Side-chain swaps in a minibinder against a bS18 acetyltransferase

The target is [ribosomal protein bS18]-alanine N-acetyltransferase from Bacillota.

Target sequence: MILREMLVDDLDQVMEIEQDLFHVPWTKEGFFTFLTRDDAMFLVVEEKEKILGYCGLLMVLDEGDITNVAVRRDRQKEGIGAFLMQSLIRLAAEREVTTIHLEVRVGNETAIRLYERMGFTGDGIRKAYYSDPVEDALLMTRHPE

Starting binder: DFDNLEVELTDKEKIGKRYYYAAEISFEGQKYRGNLLTESDDPEDVKKQFREAFEKGKITFVL

The two are predicted to dock like this:
């Protein structure tokens, strides 16, 4: 499976994944808007024309904010999330984006463990950040190696 | 058309049952970053996979 840039033609498959996994999904128009920006990097994992997962990064100077990290429900726990994150971090570093931030539901232990393996550490809590259900966010940051 | 395509593997890490590879791909004086996840542990097979992905226009990250 290969990592590549997200394209407009991917958005139907991306929306299928987004709507299956997230309680408050981004809209197709939201993804389209970010795909046209030079300060955003959106990536997909593809295998034989099938989109298996995606992630996004919004960049300002040497800092980035991860937006969505998603893997098809039937393809989770195969290392695809780790592949997405590792590729994103390396591509960001090549653009001199070396400090990366994210938010994650405090109860999402699987995602938190993945981010810890990728070098992220918790640096704060944002109370009642998420809705449906209401949940705190763990703020995590990866610092330059 | 792709006769002067060169692939150099620059990173390898095991992720579960698969291997992450990064490559630097040189073509017509330009360099590109490729990223691949595969079950293959054979460097020549992995280079072939990167070549095929580049030839299909799927590796576009310019260095």
């Amino acid at each position: 499976m290969i990592l590549r840039e997200m394209l407009v033609d991917d958005l139907d498959q991306v929306m299928e994944i987004e709507q299956d996994l997230f309680h408050v999904p981004w809209t197709k128009e939201g993804f389209f808007t970010f795909l046209t920006r030079d300060d955003a990097m959106f990536l997909v994992v593809e295998e034989k024309e099938k989109i298996l997962g995606y992630c996004g990064l919004l960049m300002v100077l040497d800092e980035g904010d991860i937006t969505n990290v998603a893997v098809r429900r039937d393809r989770q726990k195969e290392g695809i999330g780790a592949f997405l994150m590792q590729s994103l971090i390396r591509l960001a570093a090549e653009r001199e984006v070396t400090t990366i931030h994210l938010e994650v539901r405090v109860g999402n232990e699987t995602a938190i463990r993945l981010y810890e393996r990728m070098g992220f550490t918790g640096d704060g809590i944002r109370k009642a950040y998420y809705s449906d259900p209401v949940e705190d966010a763990l703020l995590m940051t990866r610092h330059p190696e | 058309d792709f006769d002067n395509l060169e692939v150099e593997l620059t990173d390898k890490e095991k992720i579960g049952k698969r291997y992450y590879y990064a490559a630097e791909i040189s073509f017509e004086g330009q360099k590109y970053r490729g990223n691949l996840l595969t079950e293959s542990d054979d460097p020549e097979d992995v280079k072939k996979q990167f070549r095929e992905a580049f030839e299909k226009g799927k590796i576009t990250f310019v260095l």

None of these binders has been made or assayed, and all structures and binding effects are computed predictions.

1. Together, L36E, A53P and I59R are predicted to diminish binding relative to the starting design. Binder positions 36 (third strand) and 53 (helix) still touch target Ile2, and the new loop residue Arg59 forms a salt bridge with target Glu5. However, binder Thr60 loses its hydrogen bond to Glu5. A charge beside the nonpolar Ile2, or a proline in the helix, may also be costly.

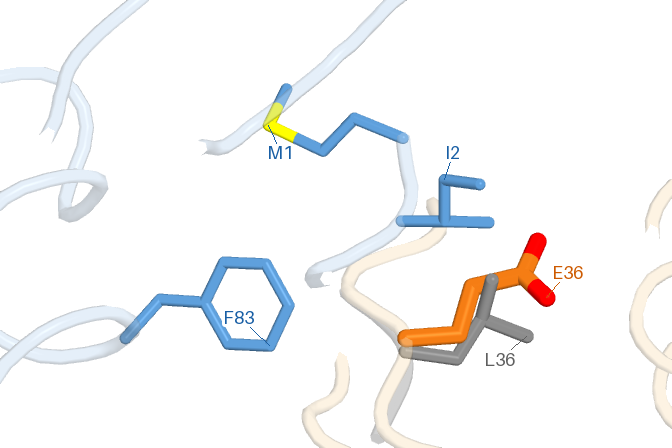
L36E near target Met1, Ile2 and Phe83, with the old side chain in gray, the new one in orange and target residues in blue. Dashes in these pictures mark polar contacts in a single prediction; the discussion ignores those that don't recur across predictions.

2. K58V leaves predicted binding essentially unchanged, and the starting design remains the current lead. This binder loop position trades a salt bridge with target Glu46 for packing against target Ile2 and Arg4. Either the bridge contributes little or the new packing compensates.

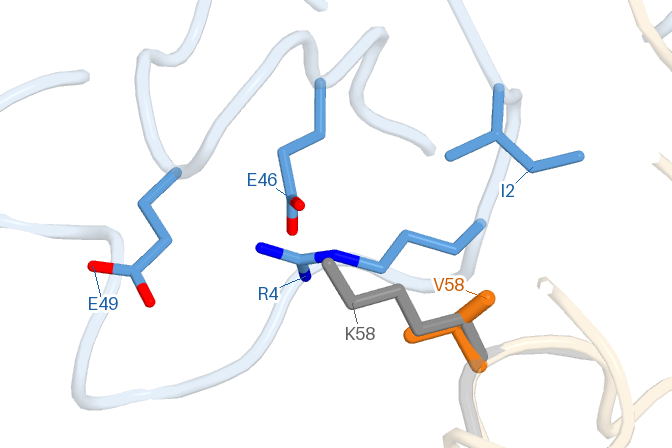
K58V with target Ile2, Arg4, Glu46 and Glu49.

3. The combination of E13R, R33K and K58E is predicted to diminish binding sharply. In the current lead, binder Glu13 hydrogen-bonds to target Gln86, while Arg33 and Lys58 pair with target Glu94 and Glu46. The variant cannot be placed reliably, so repulsion between Glu58 and Glu46 is only one possible cause.

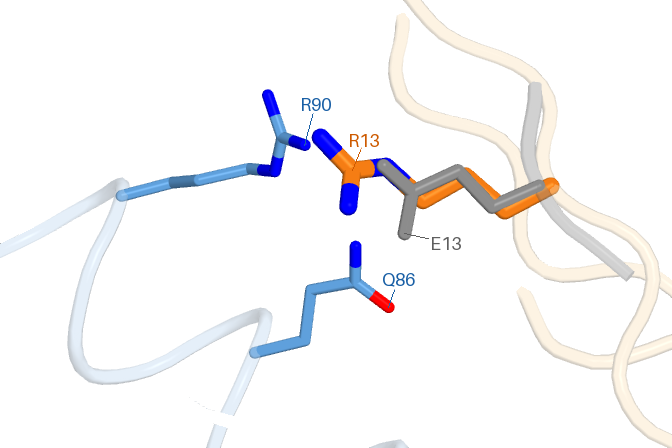
E13R, overlaid on the earlier design's pose, with target Gln86 and Arg90.

4. R33M with A53V is predicted to boost binding, and this variant becomes the current lead. On the binder's third strand, Met33 gives up the salt bridge to target Glu94, keeps contact with Leu91 and now packs against Arg90. An uncharged side chain may sit more comfortably beside that arginine. Val53 offers target Ile2 more nonpolar surface than alanine does, so either swap could be responsible.

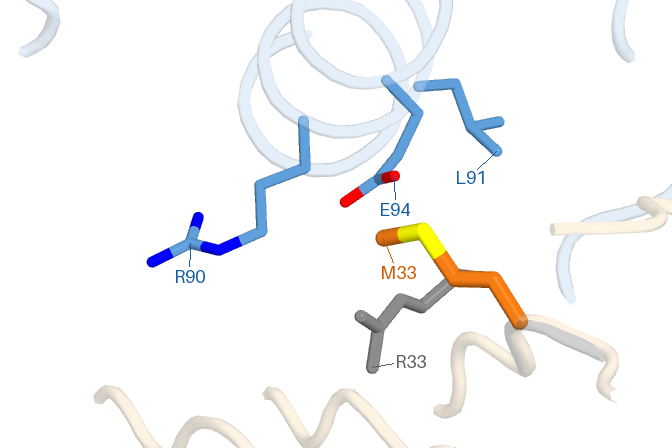
R33M with target Arg90, Leu91 and Glu94.

5. D11Y and L37K are predicted to diminish binding severely, and the model finds no dependable placement. The first swap removes the binder's salt bridge to target Arg90. The second puts a charge where leucine lies against target Met1 and Phe83, a nonpolar patch likely to suit lysine poorly.

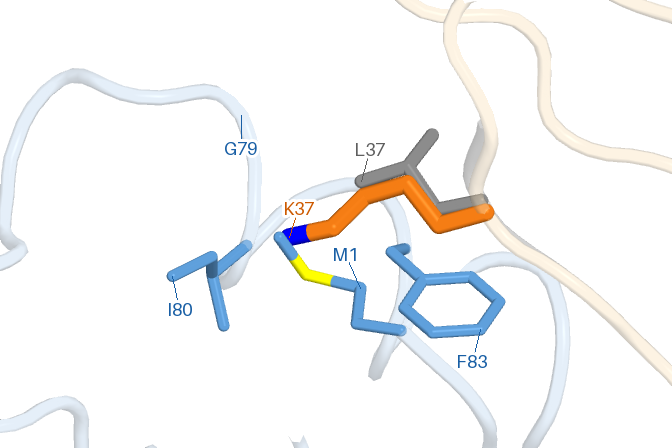
L37K, overlaid on the earlier design's pose, with target Met1, Gly79, Ile80 and Phe83.

6. Three swaps, E13K, M33L and L36I, are predicted to boost binding and are all carried forward. On the binder's first strand, Lys13 hydrogen-bonds to target Gln86, which Glu13 only grazes in the preceding lead. Leu33 keeps the packing against target Arg90 and Leu91, and Ile36 keeps that against Ile2. Binder Lys58 also gains a salt bridge to target Glu49. The new polar contacts may help, but no swap is isolated.

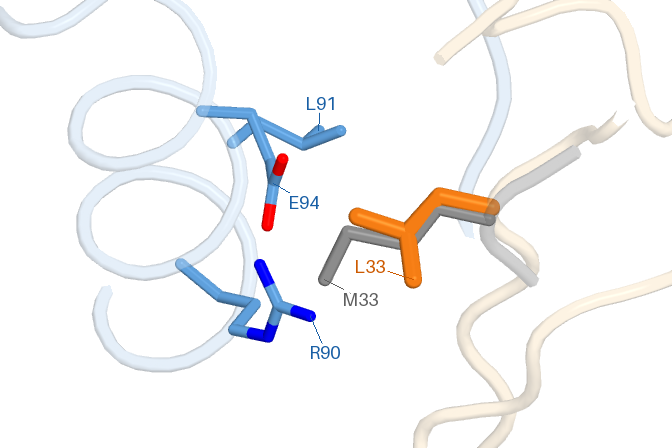
M33L with target Arg90, Leu91 and Glu94.

7. N35S, L37V and L63M are predicted to diminish binding greatly, leaving the binder's position uncertain. In the current lead, binder Asn35 and Leu37 make backbone hydrogen bonds to target Leu3 and Met1, pairing the two proteins strand to strand, while Leu63 touches target Glu94. Shortening both strand side chains may remove packing that supports this pairing.

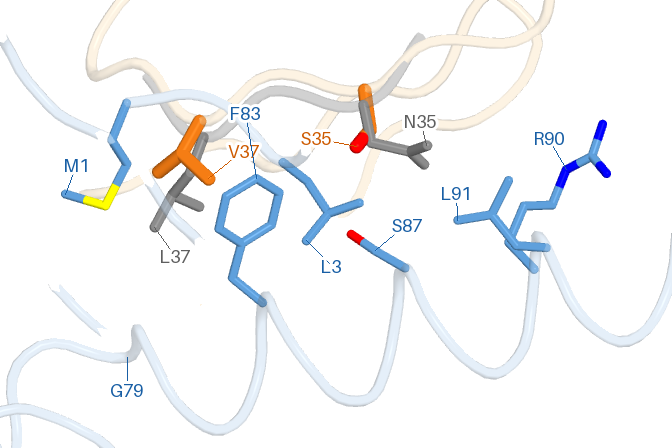
N35S and L37V, overlaid on the earlier design's pose, with target Met1, Leu3, Phe83 and Ser87.

8. Combining T10E, N35G and F61R is also predicted to diminish binding greatly, with no trustworthy complex. Binder Thr10 has little contact to lose, but glycine removes the packing at 35 and may loosen the strand. Arginine replaces a loop phenylalanine that rests on target Leu3, Arg4, Glu5, Leu43 and Leu91, probably a poor exchange among three leucines.

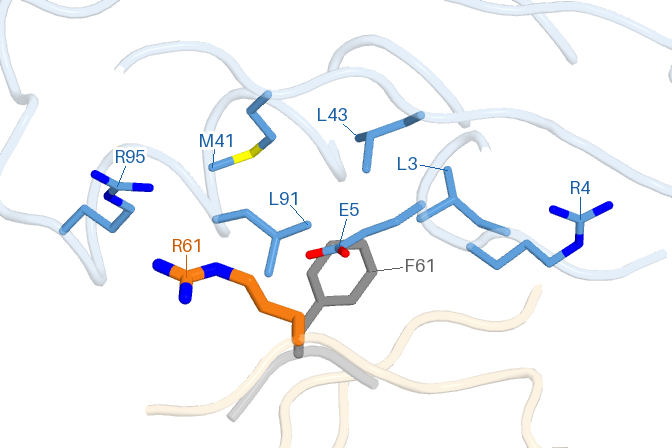
F61R with target Leu3, Arg4, Glu5, Leu43 and Leu91.

9. N35Y paired with K58D is predicted to diminish binding by a wide margin. Binder Tyr35 keeps the backbone bond and extends its packing to target Phe83, Arg90 and Leu91, while binder Leu33 loses the last two. Asp58 forfeits the salt bridges to target Glu46 and Glu49 and brings a negative charge close to Glu46. That repulsion may outweigh the added packing, or the tyrosine itself may fit poorly.

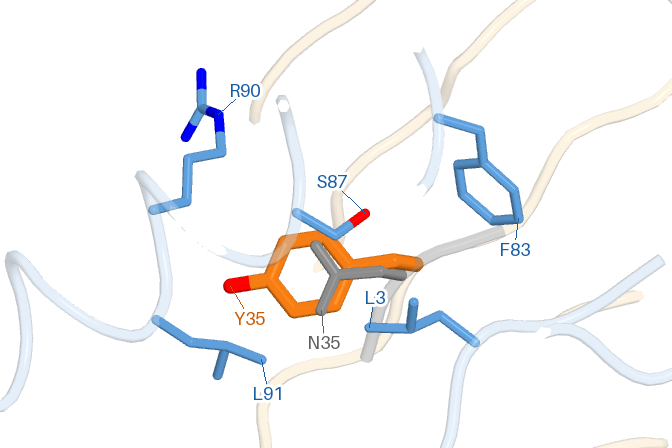
N35Y with target Leu3, Phe83, Ser87, Arg90 and Leu91.

10. Y20S and N35V are predicted to diminish binding. On the binder's second strand, Tyr20 covers target Phe83, Gln86 and Ser87, whereas serine reaches only Phe83. Val35 trades Ser87 for Phe83, and binder Lys13 loses its hydrogen bond and sits near the like-charged target Arg90. Thinner coverage of the target helix is a plausible cause.

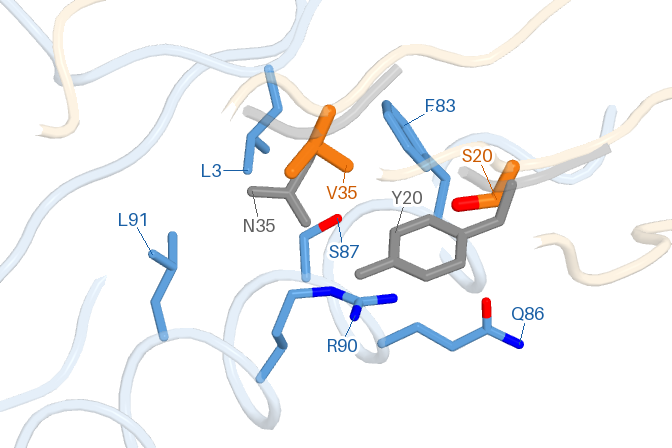
N35V and Y20S with target Leu3, Phe83, Gln86, Ser87 and Arg90.

11. On its own, I15Y is predicted to diminish binding strongly. Ile15, on the binder's first strand, fits against the small target residues Gly79 and Ala82. Tyrosine leaves Gly79, reaches Met118 and hydrogen-bonds to Gln86, while binder Lys13 loses its own bond there. The ring appears too large for the original spot.

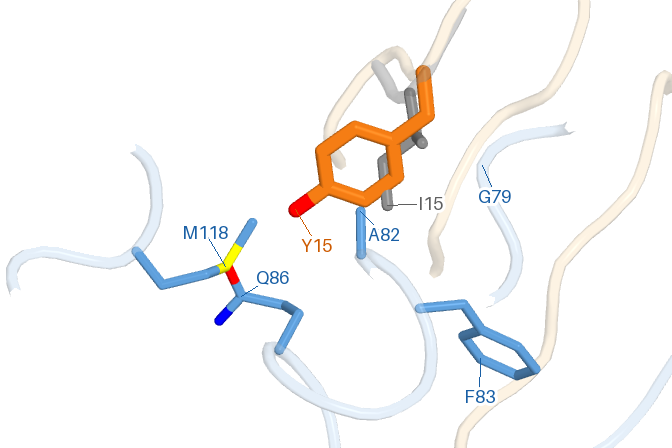
I15Y with target Gly79, Ala82, Gln86 and Met118.

12. The single swap N35F is predicted to boost binding, making this variant the current lead. Binder Phe35 retains the backbone bond to target Leu3 and the packing on Leu3 and Ser87, and adds Phe83, Arg90 and Leu91. Although binder Leu33 loses Leu91, the ring probably covers this largely nonpolar surface better than asparagine. Tyr35 touches the same residues in trial 9, which suggests that the loss there comes from K58D or the tyrosine hydroxyl.

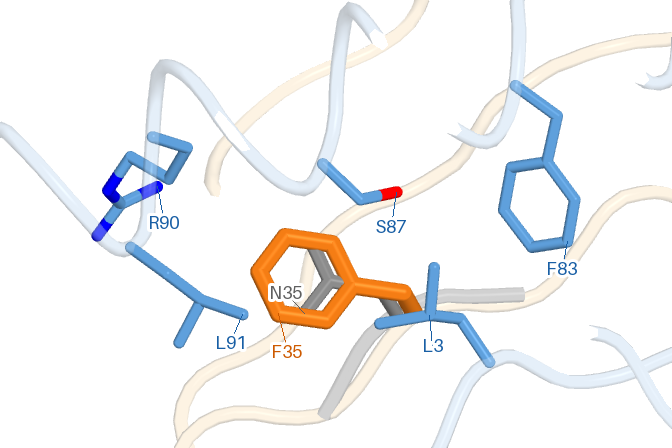
N35F with target Leu3, Phe83, Ser87, Arg90 and Leu91.

13. D11A together with R18Y is predicted to diminish binding substantially. Binder Ala11 makes no lasting contact in place of the salt bridge to target Arg90. On the second strand, Tyr18 still touches target Met1 and hydrogen-bonds to Glu78, but lacks arginine's salt bridge to it. Losing both charge pairs seems to outweigh any relief of repulsion from target Arg75.

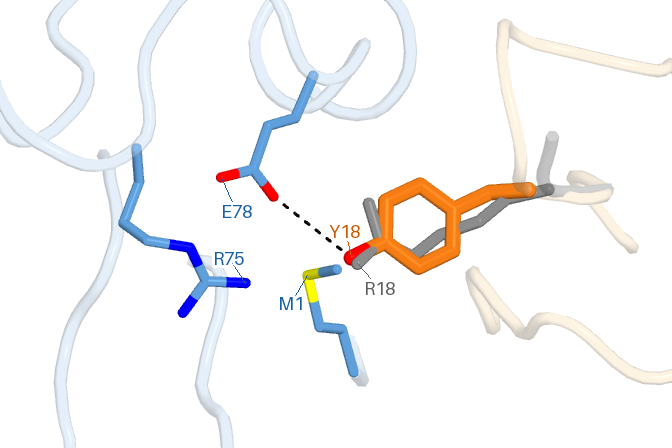
R18Y with target Met1, Arg75 and Glu78.

14. A22M and F35D are predicted to diminish binding drastically, and no reliable arrangement emerges. Binder Ala22, on the second strand, has no persistent target contact, so methionine's effect is unclear. Asp35 replaces the ring with a charge facing target Leu3, Phe83 and Leu91, the likelier cause.

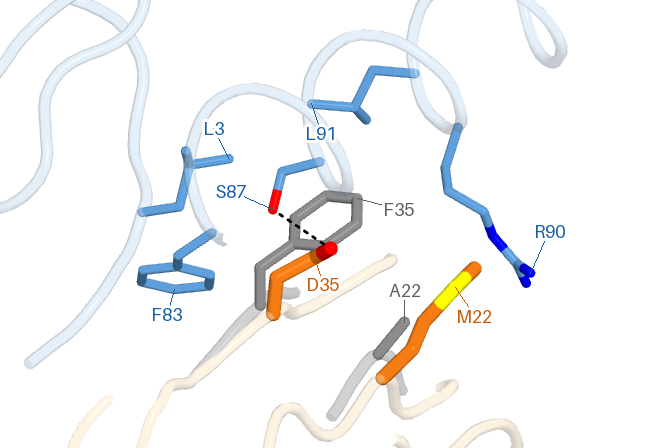
F35D and A22M with target Leu3, Phe83, Ser87, Arg90 and Leu91.

15. D11W alone is predicted to diminish binding steeply. On the binder's first strand, tryptophan exchanges the salt bridge with target Arg90 for packing on Gln86, and binder Lys13 loses its hydrogen bond to that glutamine. The bulky ring apparently cannot make up for these polar contacts.

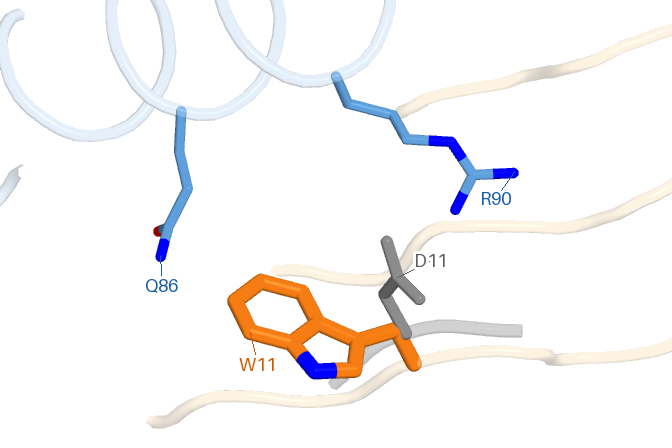
D11W with target Gln86 and Arg90.

16. Made together, V7I, K13E and T60F are predicted to diminish binding. Binder position 7 has no stable target contact before or after. Glu13 touches target Gln86 without lysine's hydrogen bond, and Phe60 loses threonine's bond to target Glu5 while gaining nothing. Either missing bond could explain the decline.

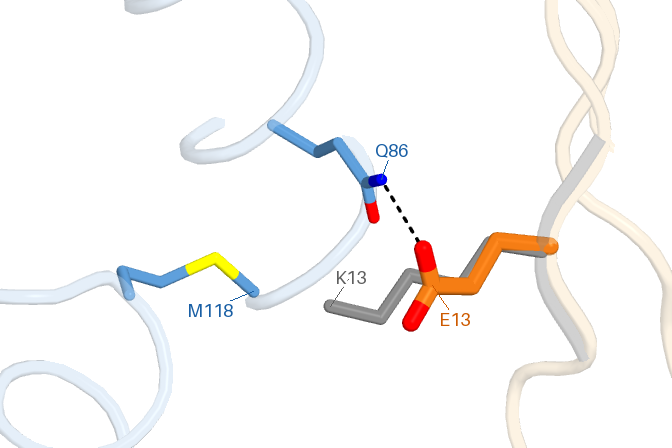
K13E with target Gln86 and Met118.

17. D11L is predicted to diminish binding, though less than tryptophan does. Binder Leu11 makes no sustained target contact, and both the salt bridge to target Arg90 and binder Lys13's bond to Gln86 disappear. A new bridge from binder Lys56 to target Glu49 evidently does not compensate. Both single swaps at 11 therefore point to a preference for aspartate's charge.

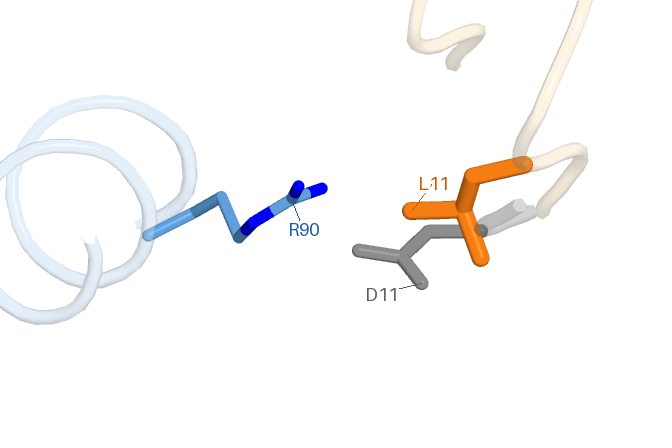
D11L with target Arg90.

The best design is that of trial 12. It carries E13K, R33L, N35F, L36I and A53V, has a confidently modelled interface, and is predicted to bind far better than the starting design.

Final binder: DFDNLEVELTDKKKIGKRYYYAAEISFEGQKYLGFILTESDDPEDVKKQFREVFEKGKITFVL

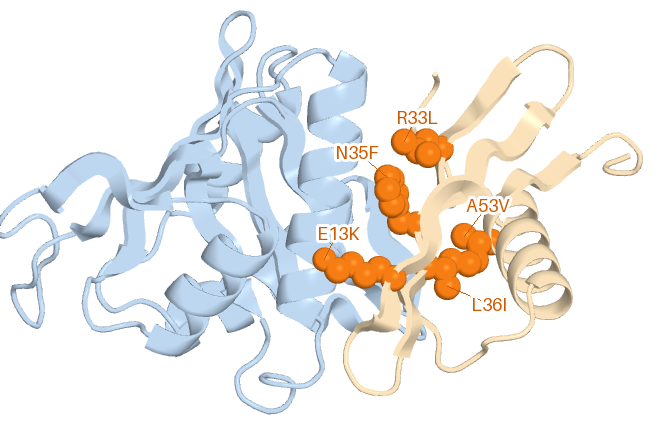
The whole final complex, with the target in pale blue, the binder in pale orange and side chains that differ from the start as orange spheres.

The predictions favor a binder whose third strand pairs with target Met1 and Leu3 through the backbones of positions 37 and 35, surrounded by nonpolar and aromatic packing. Phenylalanine at 35, covering target Leu3, Phe83 and Leu91, is the one gain traced to a single swap. Position 15 prefers isoleucine to a bulky ring against target Gly79 and Ala82. Binder Tyr20, Leu33, Leu37, Phe61 and the Ile36 and Val53 pair also appear suitable, on evidence from combined swaps.

Among polar contacts, the predictions most clearly favor binder Asp11 opposite target Arg90. Less directly, they support Arg18 at target Glu78, Lys13 at Gln86 and Thr60 at Glu5. Position 58 accepts lysine or, in the starting design, valine. The changes to avoid are nonpolar replacements at 11 and tyrosine at 15, and probably also acids at 58 near target Glu46, very small residues at 20 or 35, and charges at 35, 37 or 61.